The target was endoribonuclease YbeY from Clostridia.

Target sequence: MEIYIENIQDKIEVTPNLEKIINDAVKTSMEIEEFDIQSEVSILLVDDEKIREINNEHRHIDKATDVLSFPVVDMHEGEILSNEGDFDLDEDLLLLGDIIISLETAKSQAAEYGHSFEREIAFLTTHGVFHLLGYDHMEKEEEEKMLGKQELVLRKLGLVRNEK

Starting nanobody, numbered sequentially along the chain: EVQLVESGGGLVQAGGSLRLSCAASGSISSILILRWYRQAPGKQRELVASIYISGRTRYVDSVKGRFTISRDNAENTLYLQMNSLKPEDTAVYYCWDIKHAGDAGDYWGQGTQVTVSS

Modelled complex:
Amino acid sequence: MEIYIENIQDKIEVTPNLEKIINDAVKTSMEIEEFDIQSEVSILLVDDEKIREINNEHRHIDKATDVLSFPVVDMHEGEILSNEGDFDLDEDLLLLGDIIISLETAKSQAAEYGHSFEREIAFLTTHGVFHLLGYDHMEKEEEEKMLGKQELVLRKLGLVRNEK
Amino acid sequence: EVQLVESGGGLVQAGGSLRLSCAASGSISSILILRWYRQAPGKQRELVASIYISGRTRYVDSVKGRFTISRDNAENTLYLQMNSLKPEDTAVYYCWDIKHAGDAGDYWGQGTQVTVSS
């Protein structure tokens, strides 16, 4: 598993601990899904201005948001829908896609929801990973399944909801 | 609206080179992710190369060492330099940027045909 974290903003400090939380959230998500294909995930940390710019062009909504994800591989609930044989090669890393997180929105949401910034970043990272793996939250049943998986990840990381 | 137009394809003998261009109608300097994809006859579209705003590049193994992705922010153009071309590189090549990714699917232009004869 290869995880690329790139900091494109200067509003919120990115500490080594924050990078570790992101790494752990990705790895735990992949473990829970038992996704054993060697994979690559790219994570870009941005400010509200940058993510609003992308969200406006992508969704035609001129507002900041917390996370955007951009799958490269057609997936449905951890299963690859494409019939590409190239990812079966031991030497190939499967690029799952890209996750864009606004650290400003994450910080404000953590404060609003009454939990740590670290927990919010772990949640948004996990949300992005499950989206790349083909989980969708447009339908209620799919949303509940996705949220259940996300909660399991956070529990394994020791970042449970409503703690204290 | 920023539009991307591919050009530079053609017929080339194996071992030859081509340089593909992706002309943008607006600034690309702030675009976080730019990519080239390709679709061979009867196959699904596949990623070829990515370039990030940081300058980091990523290539699929089948093209490493032969293809180079680059961007010219002054000319608002993305490039793919393709060297040592092989018949299996025959495909329609598409450029892509993260701002044109859609929820129901990515927006794709007409692409540019690359045909590599043996």

All structures and effects on binding described here were predicted by computer, and none was measured.

The first mutant, L32W, ranked worse than the starting nanobody, which served as the initial reference. Leu32, in CDR1, had rested against the target's Leu44, Lys50, Ile54 and Ile100, a largely hydrophobic patch. With tryptophan there, the nanobody docked differently, and the new residue lay against target Phe70 and Pro71, hydrogen-bonding to the Pro71 backbone. The indole ring was probably too bulky for the space that leucine had occupied.

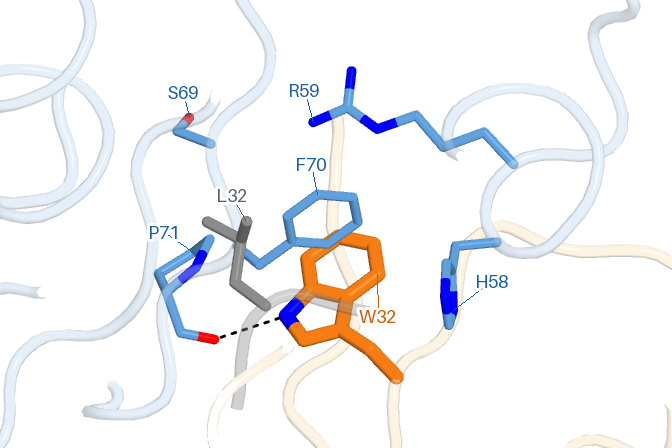
L32W, with the old binder laid onto the new pose, showing the old side chain in gray, the new one in orange and target His58, Arg59, Ser69, Phe70 and Pro71 in blue. Dashes in these pictures mark polar contacts in a single prediction; some don't hold up in repeat predictions, and the text doesn't count them.

The paired swaps R35K and R58P ranked far worse. In the reference, the binder's Arg35 formed a salt bridge with target Asp98, while its Arg58 paired with target Glu40, hydrogen-bonded to the Leu93 backbone and leaned on Leu95. The mutant could not be placed reliably on the target. Lysine keeps the charge but lacks arginine's broad hydrogen-bonding head, and proline removes the charge and constrains the backbone, so either swap could have been responsible.

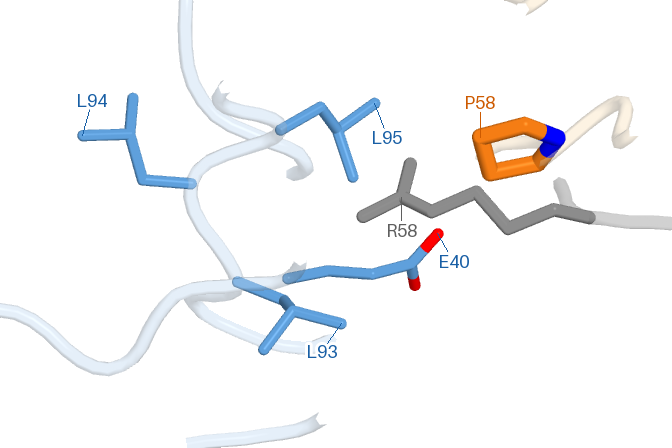
R58P beside target Glu40, Leu93, Leu94 and Leu95.

Combining S30N with S54T was predicted to be very harmful. The binder's Ser30 had made a backbone hydrogen bond with target Lys50, and Ser54 in CDR2 had hydrogen-bonded to target Glu6. Both swaps look mild, as each stays polar and adds little bulk, yet no dependable binding arrangement emerged. There were therefore no new contacts to show which mattered more.

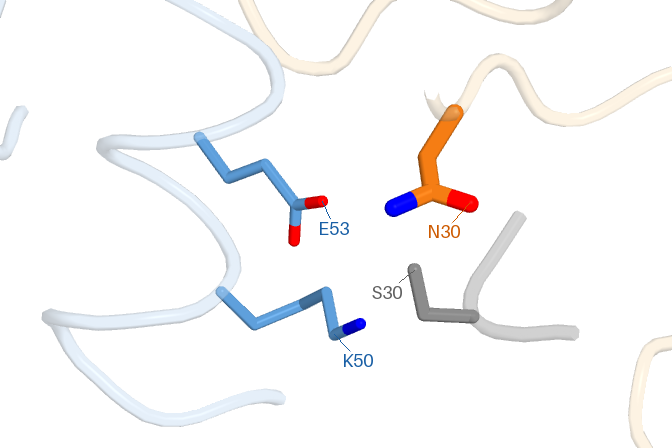
S30N near target Lys50 and Glu53, with the mutant laid onto the earlier design's pose.

A mutant carrying L34M and K99L ranked better and became the reference. Binder position 34 made no consistent target contact as either leucine or methionine. In CDR3, Lys99 had lain along the target helix at Glu53 and Glu57, forming a salt bridge with Glu53. Leu99 gave up that bridge but still touched both residues, reached target Ile54 and made a backbone hydrogen bond with His58. Elsewhere, the binder's Arg58 let go of target Leu93 and Leu95. Nonpolar packing may suit this helix better than a charge pair, although a contribution from Met34 could not be excluded.

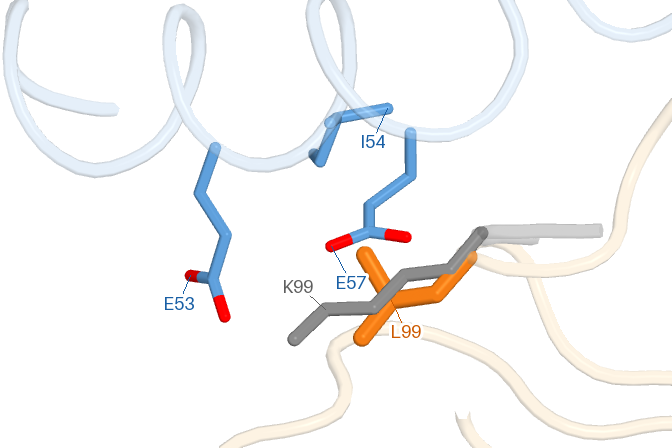
K99L with target Glu53, Ile54 and Glu57.

Added to that design, I98S was predicted to bind more tightly. The binder's Ile98 had touched target Ile54, Phe70 and Ile100, whereas serine kept only Phe70. In exchange, binder Leu32 reached target Val46, and binder Arg35 gained a hydrogen bond to the target's Pro71 backbone. A smaller residue may have allowed the surrounding loops to settle more closely, a reminder to look beyond the swapped side chain. Ser98 joined Met34 and Leu99 in the reference.

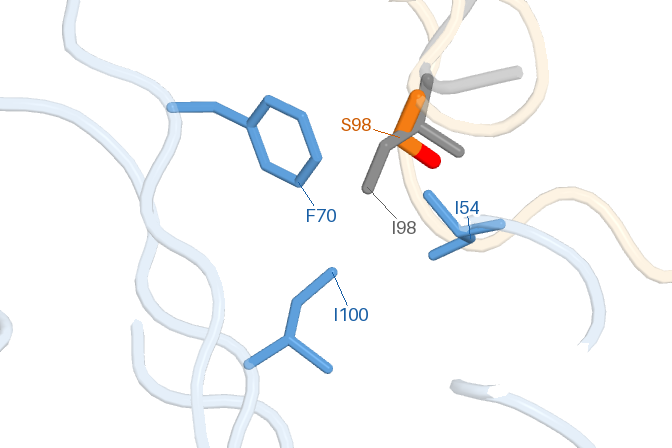
I98S among target Ile54, Phe70 and Ile100.

Y52N together with A104G ranked about level with this reference, and neither swap was kept. Tyr52 in CDR2 had covered target Ser42, Leu44 and Asp98, hydrogen-bonding to the serine and the aspartate. Asparagine stayed against Leu44 and bonded to target Glu6 instead. The binder's Ile33 also reached Leu44, while its Ile53 left target Ile8. Binder position 104 had no lasting contact before or after. The new interactions seem to have roughly offset the lost ones.

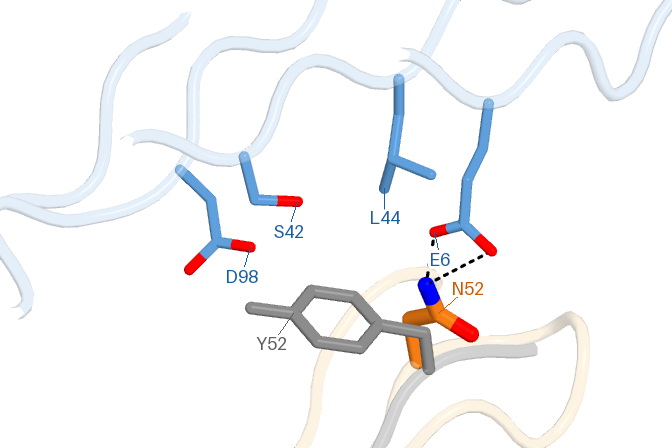
Y52N with target Glu6, Ser42, Leu44 and Asp98.

With R58D, predicted binding became far weaker. The binder's Arg58 had been lying against target Glu40 in a salt bridge. Aspartate found no stable partner, and the nanobody took up another orientation. Reversing the charge would turn attraction to Glu40 into repulsion, which plausibly made the earlier arrangement unfavorable.

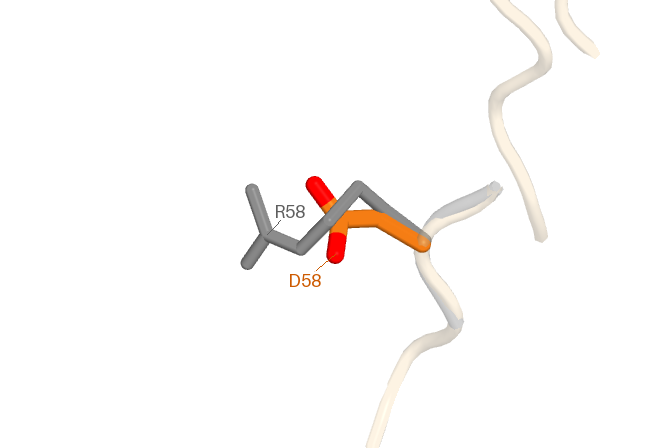
R58D, with the old binder laid onto the new pose and no target residue near enough to draw.

The CDR3 swap H100T was predicted to be harmless but brought no gain, so the reference stood. The binder's His100 had only grazed target Glu57 and His58, and threonine merely brushed His58. The neighboring Leu99 lost its backbone hydrogen bond to target His58 at no evident cost. Position 100 appeared to sit at the rim of the interface, where the choice of side chain mattered little.

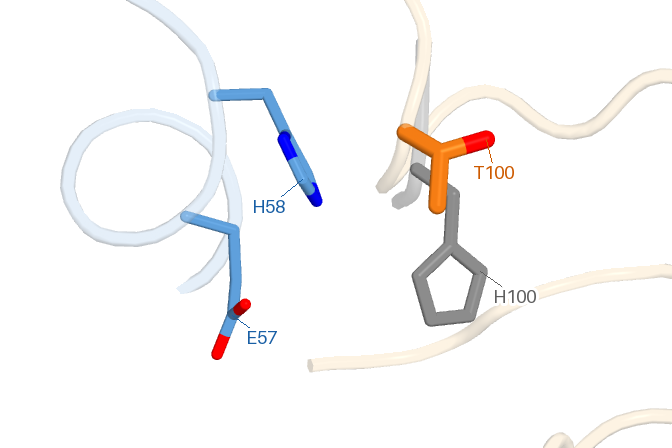
H100T next to target Glu57 and His58.

S54R ranked worse than the reference. Arginine might have been expected to pair with target Glu6, the hydrogen-bonding partner of Ser54, but it instead bonded to the target's Asn7 backbone and lay on Ile8. Binder Arg58 regained its bond to the target's Leu93 backbone, while binder Leu32, Leu47 and Leu99 lost interactions with target Val46, Leu95 and His58, respectively. The long side chain apparently overshot Glu6 and disturbed the fit elsewhere.

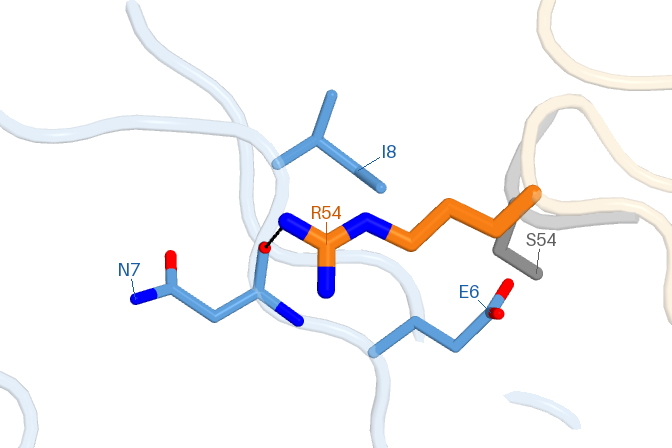
S54R alongside target Glu6, Asn7 and Ile8.

Next came L32R with Y59F, a combination that ranked far worse. The binder's Leu32 had been nestled among target Leu44, Val46, Lys50 and Ile100, whereas its Tyr59 had only a glancing contact with target Leu95. No trustworthy pose was found for the mutant. Putting a positive charge into a hydrophobic patch beside a lysine is the likelier cause, but the swaps were not tested separately.

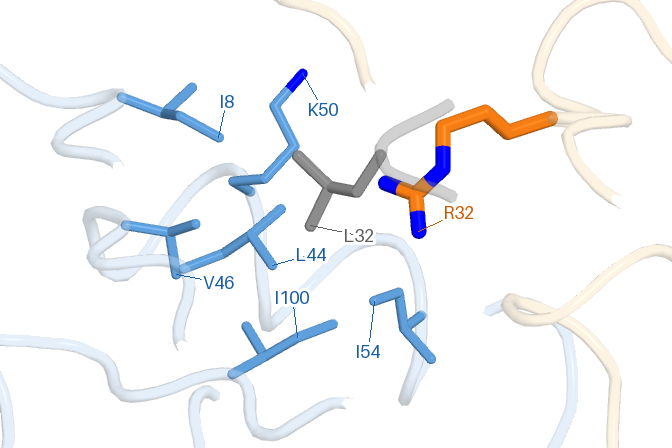
L32R, laid onto the earlier design's pose, with target Ile8, Leu44, Val46, Lys50, Ile54 and Ile100.

D103Y left the ranking essentially unchanged and was not carried forward. Asp103 in CDR3 had formed a salt bridge with target Arg59 in the starting design, but in the reference it only skimmed target His58. Tyrosine packed more fully against that histidine. An added contact at the edge of an interface need not bring a predicted benefit.

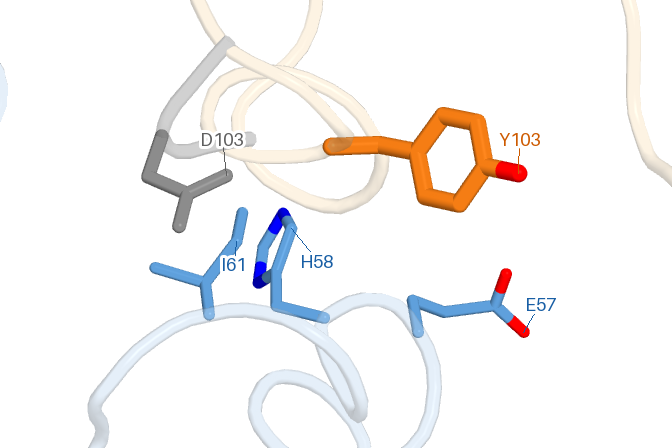
D103Y near target Glu57, His58 and Ile61, with the old binder laid onto the new pose.

The Y52S mutant was predicted to bind much more weakly. Serine still hydrogen-bonded to target Asp98, but the tyrosine's contacts with target Ser42 and Leu44 were gone, and in a changed pose the serine sat against target Leu95. A hydroxyl alone was apparently not enough. Tyrosine and asparagine had each combined hydrogen bonding with packing on Leu44, and serine may be too short to do both.

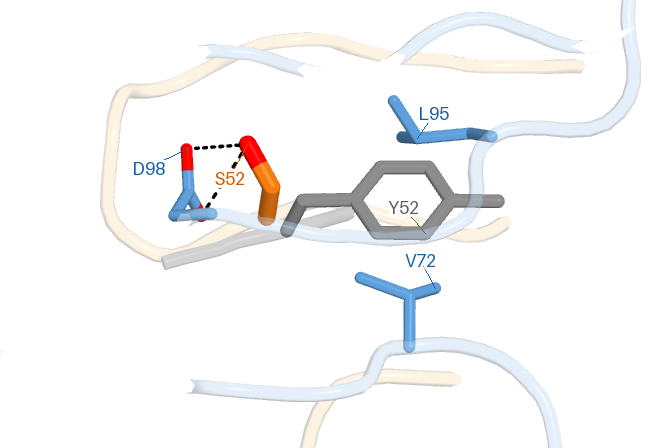
Y52S with target Val72, Leu95 and Asp98, the old binder overlaid on the new pose.

Y52D and G102P, made together, ranked far worse. Asp52 lost the tyrosine's hydrogen bonds and scarcely reached target Leu44, while binder position 102 remained in marginal contact with target His58. The binder's Leu32 and Ile33 picked up target Ile54 and Leu44, respectively, and its Leu99 lost the backbone bond to His58. Aspartate is close in size to the tolerated asparagine, which points to repulsion from target Glu6 and Asp98. Proline could also have strained CDR3, so the cause remained uncertain.

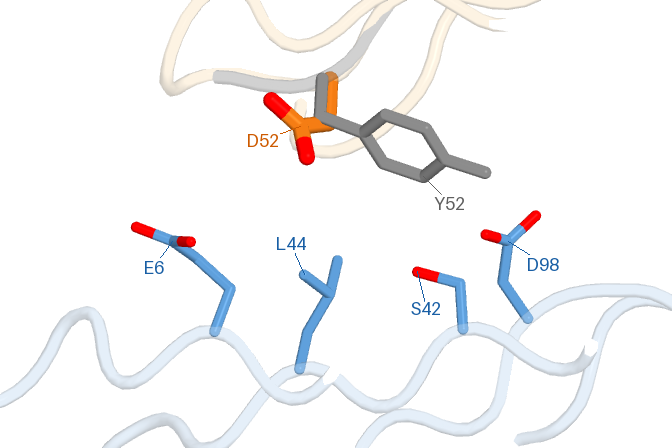
Y52D among target Glu6, Ser42, Leu44 and Asp98.

The single swap S54V was predicted to be very harmful. Valine lay against target Glu6 but had no hydroxyl with which to replace the serine's hydrogen bond. Binder Leu32 traded target Val46 for Ile54, binder Ala101 came away from target Phe70, and the framework's Asp61 approached the like-charged target Glu91. Covering a carboxylate with a nonpolar group is generally costly, and that may have compounded the loss of the bond.

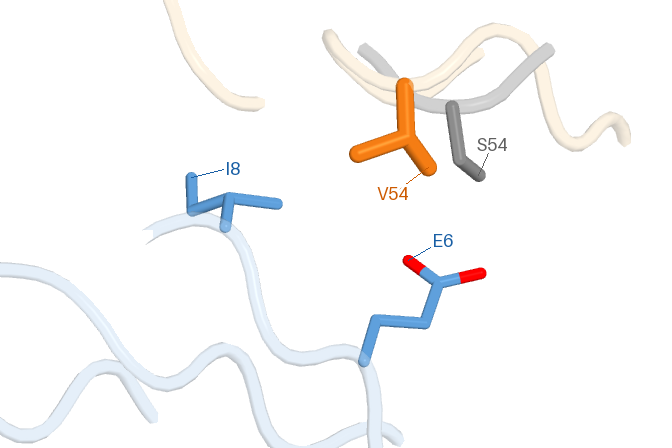
S54V beside target Glu6 and Ile8.

For L32T, the prediction was weaker binding. Of the leucine's target partners, Leu44, Val46, Lys50 and Ile100, threonine retained only Ile100. The nanobody shifted, breaking the hydrogen bond from its Tyr52 to target Ser42 and the links from its Leu99 to target Glu57 and His58. Threonine was probably too small and polar for the patch. Taken with the tryptophan result, this suggested a preference for a medium-sized hydrophobic side chain.

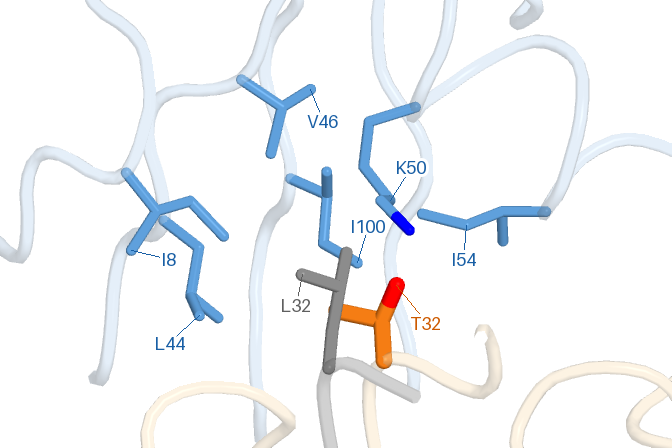
L32T with target Ile8, Leu44, Val46, Lys50, Ile54 and Ile100.

R56V ranked far below the reference. Arg56 in CDR2 had stretched across the target's strands, lying on Tyr4, forming a salt bridge with Glu6 and hydrogen-bonding to Ser42. Valine held none of these contacts. As the pose slid, binder Tyr52, Ile53 and Arg58 also lost their packing on target Ser42, Ile8 and Glu40, respectively. The arginine's reach and charge seem to have helped anchor the whole loop.

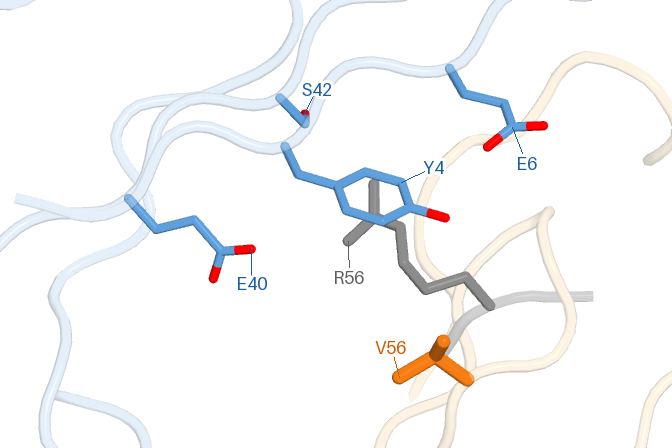
R56V near target Tyr4, Glu6, Glu40 and Ser42.

S54A was predicted to weaken binding greatly. The hydrogen bond to target Glu6 disappeared and the nanobody docked another way, with Ala54 making a backbone hydrogen bond to target Tyr4. Alanine removes the serine's hydroxyl without adding bulk, so crowding is an unlikely explanation. The hydroxyl itself was probably important.

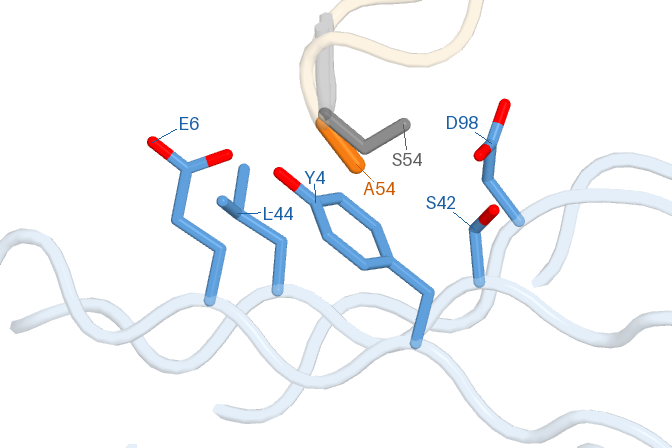
S54A with target Tyr4, Glu6, Ser42, Leu44 and Asp98, the old binder laid onto the new pose.

The S54Q mutant ranked far worse. Although glutamine can donate hydrogen bonds, it only rested against target Glu6 and Ile8. Binder Leu32 lost target Val46, binder Arg35 lost its bond to the target's Pro71 backbone, and binder Asp61 drew near the acidic target Glu91. Polarity alone did not suffice, presumably because the longer side chain could not put its donor where serine had.

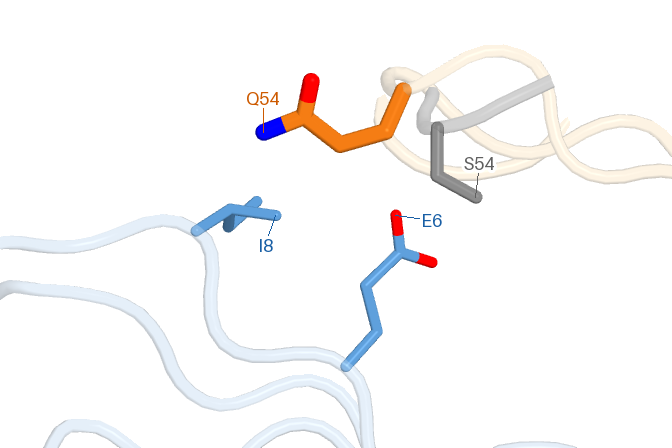
S54Q next to target Glu6 and Ile8.

The best design overall carried L34M, I98S and K99L. It ranked far better than the starting nanobody, and its interface was predicted with moderate confidence.

Final sequence: EVQLVESGGGLVQAGGSLRLSCAASGSISSILIMRWYRQAPGKQRELVASIYISGRTRYVDSVKGRFTISRDNAENTLYLQMNSLKPEDTAVYYCWDSLHAGDAGDYWGQGTQVTVSS

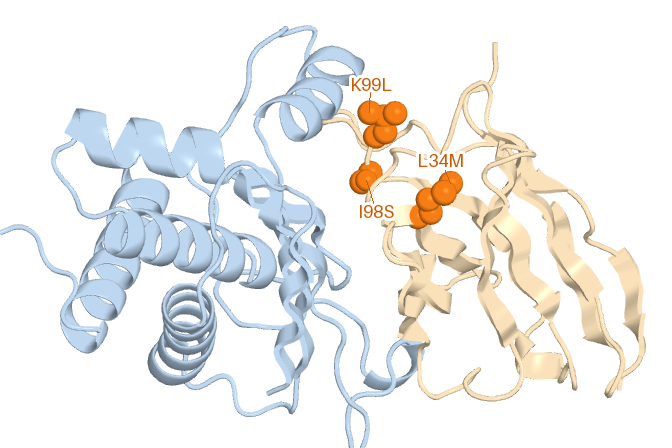
The whole final complex, with the target in pale blue, the binder in pale orange and the side chains changed by L34M, I98S and K99L as orange spheres.

Against this target, the predictions favor a binder that meets the acidic strands with positive charges and well-placed hydrogen bonds. In CDR2, that means Arg56 and the small hydroxyl of Ser54 facing target Glu6, and Arg58 facing target Glu40. Binder position 52 suits a neutral residue that can both hydrogen-bond and pack on target Leu44, as tyrosine and asparagine did. In CDR1, the predictions favor leucine at 32 for the target patch around Leu44, Val46 and Ile100, while Arg35 pairs with target Asp98, though it was never tested alone.

CDR3 offers more freedom. The favored version has a small serine at 98 against target Phe70 and a leucine at 99, introduced together with Met34, along the target helix. Binder positions 100, 103 and 104 tolerated change without gain. The choices to avoid are acidic residues facing the target's carboxylates, loss of the CDR2 arginines, replacement of Ser54, a residue as short as serine at 52, and a bulky, polar or charged side chain at 32.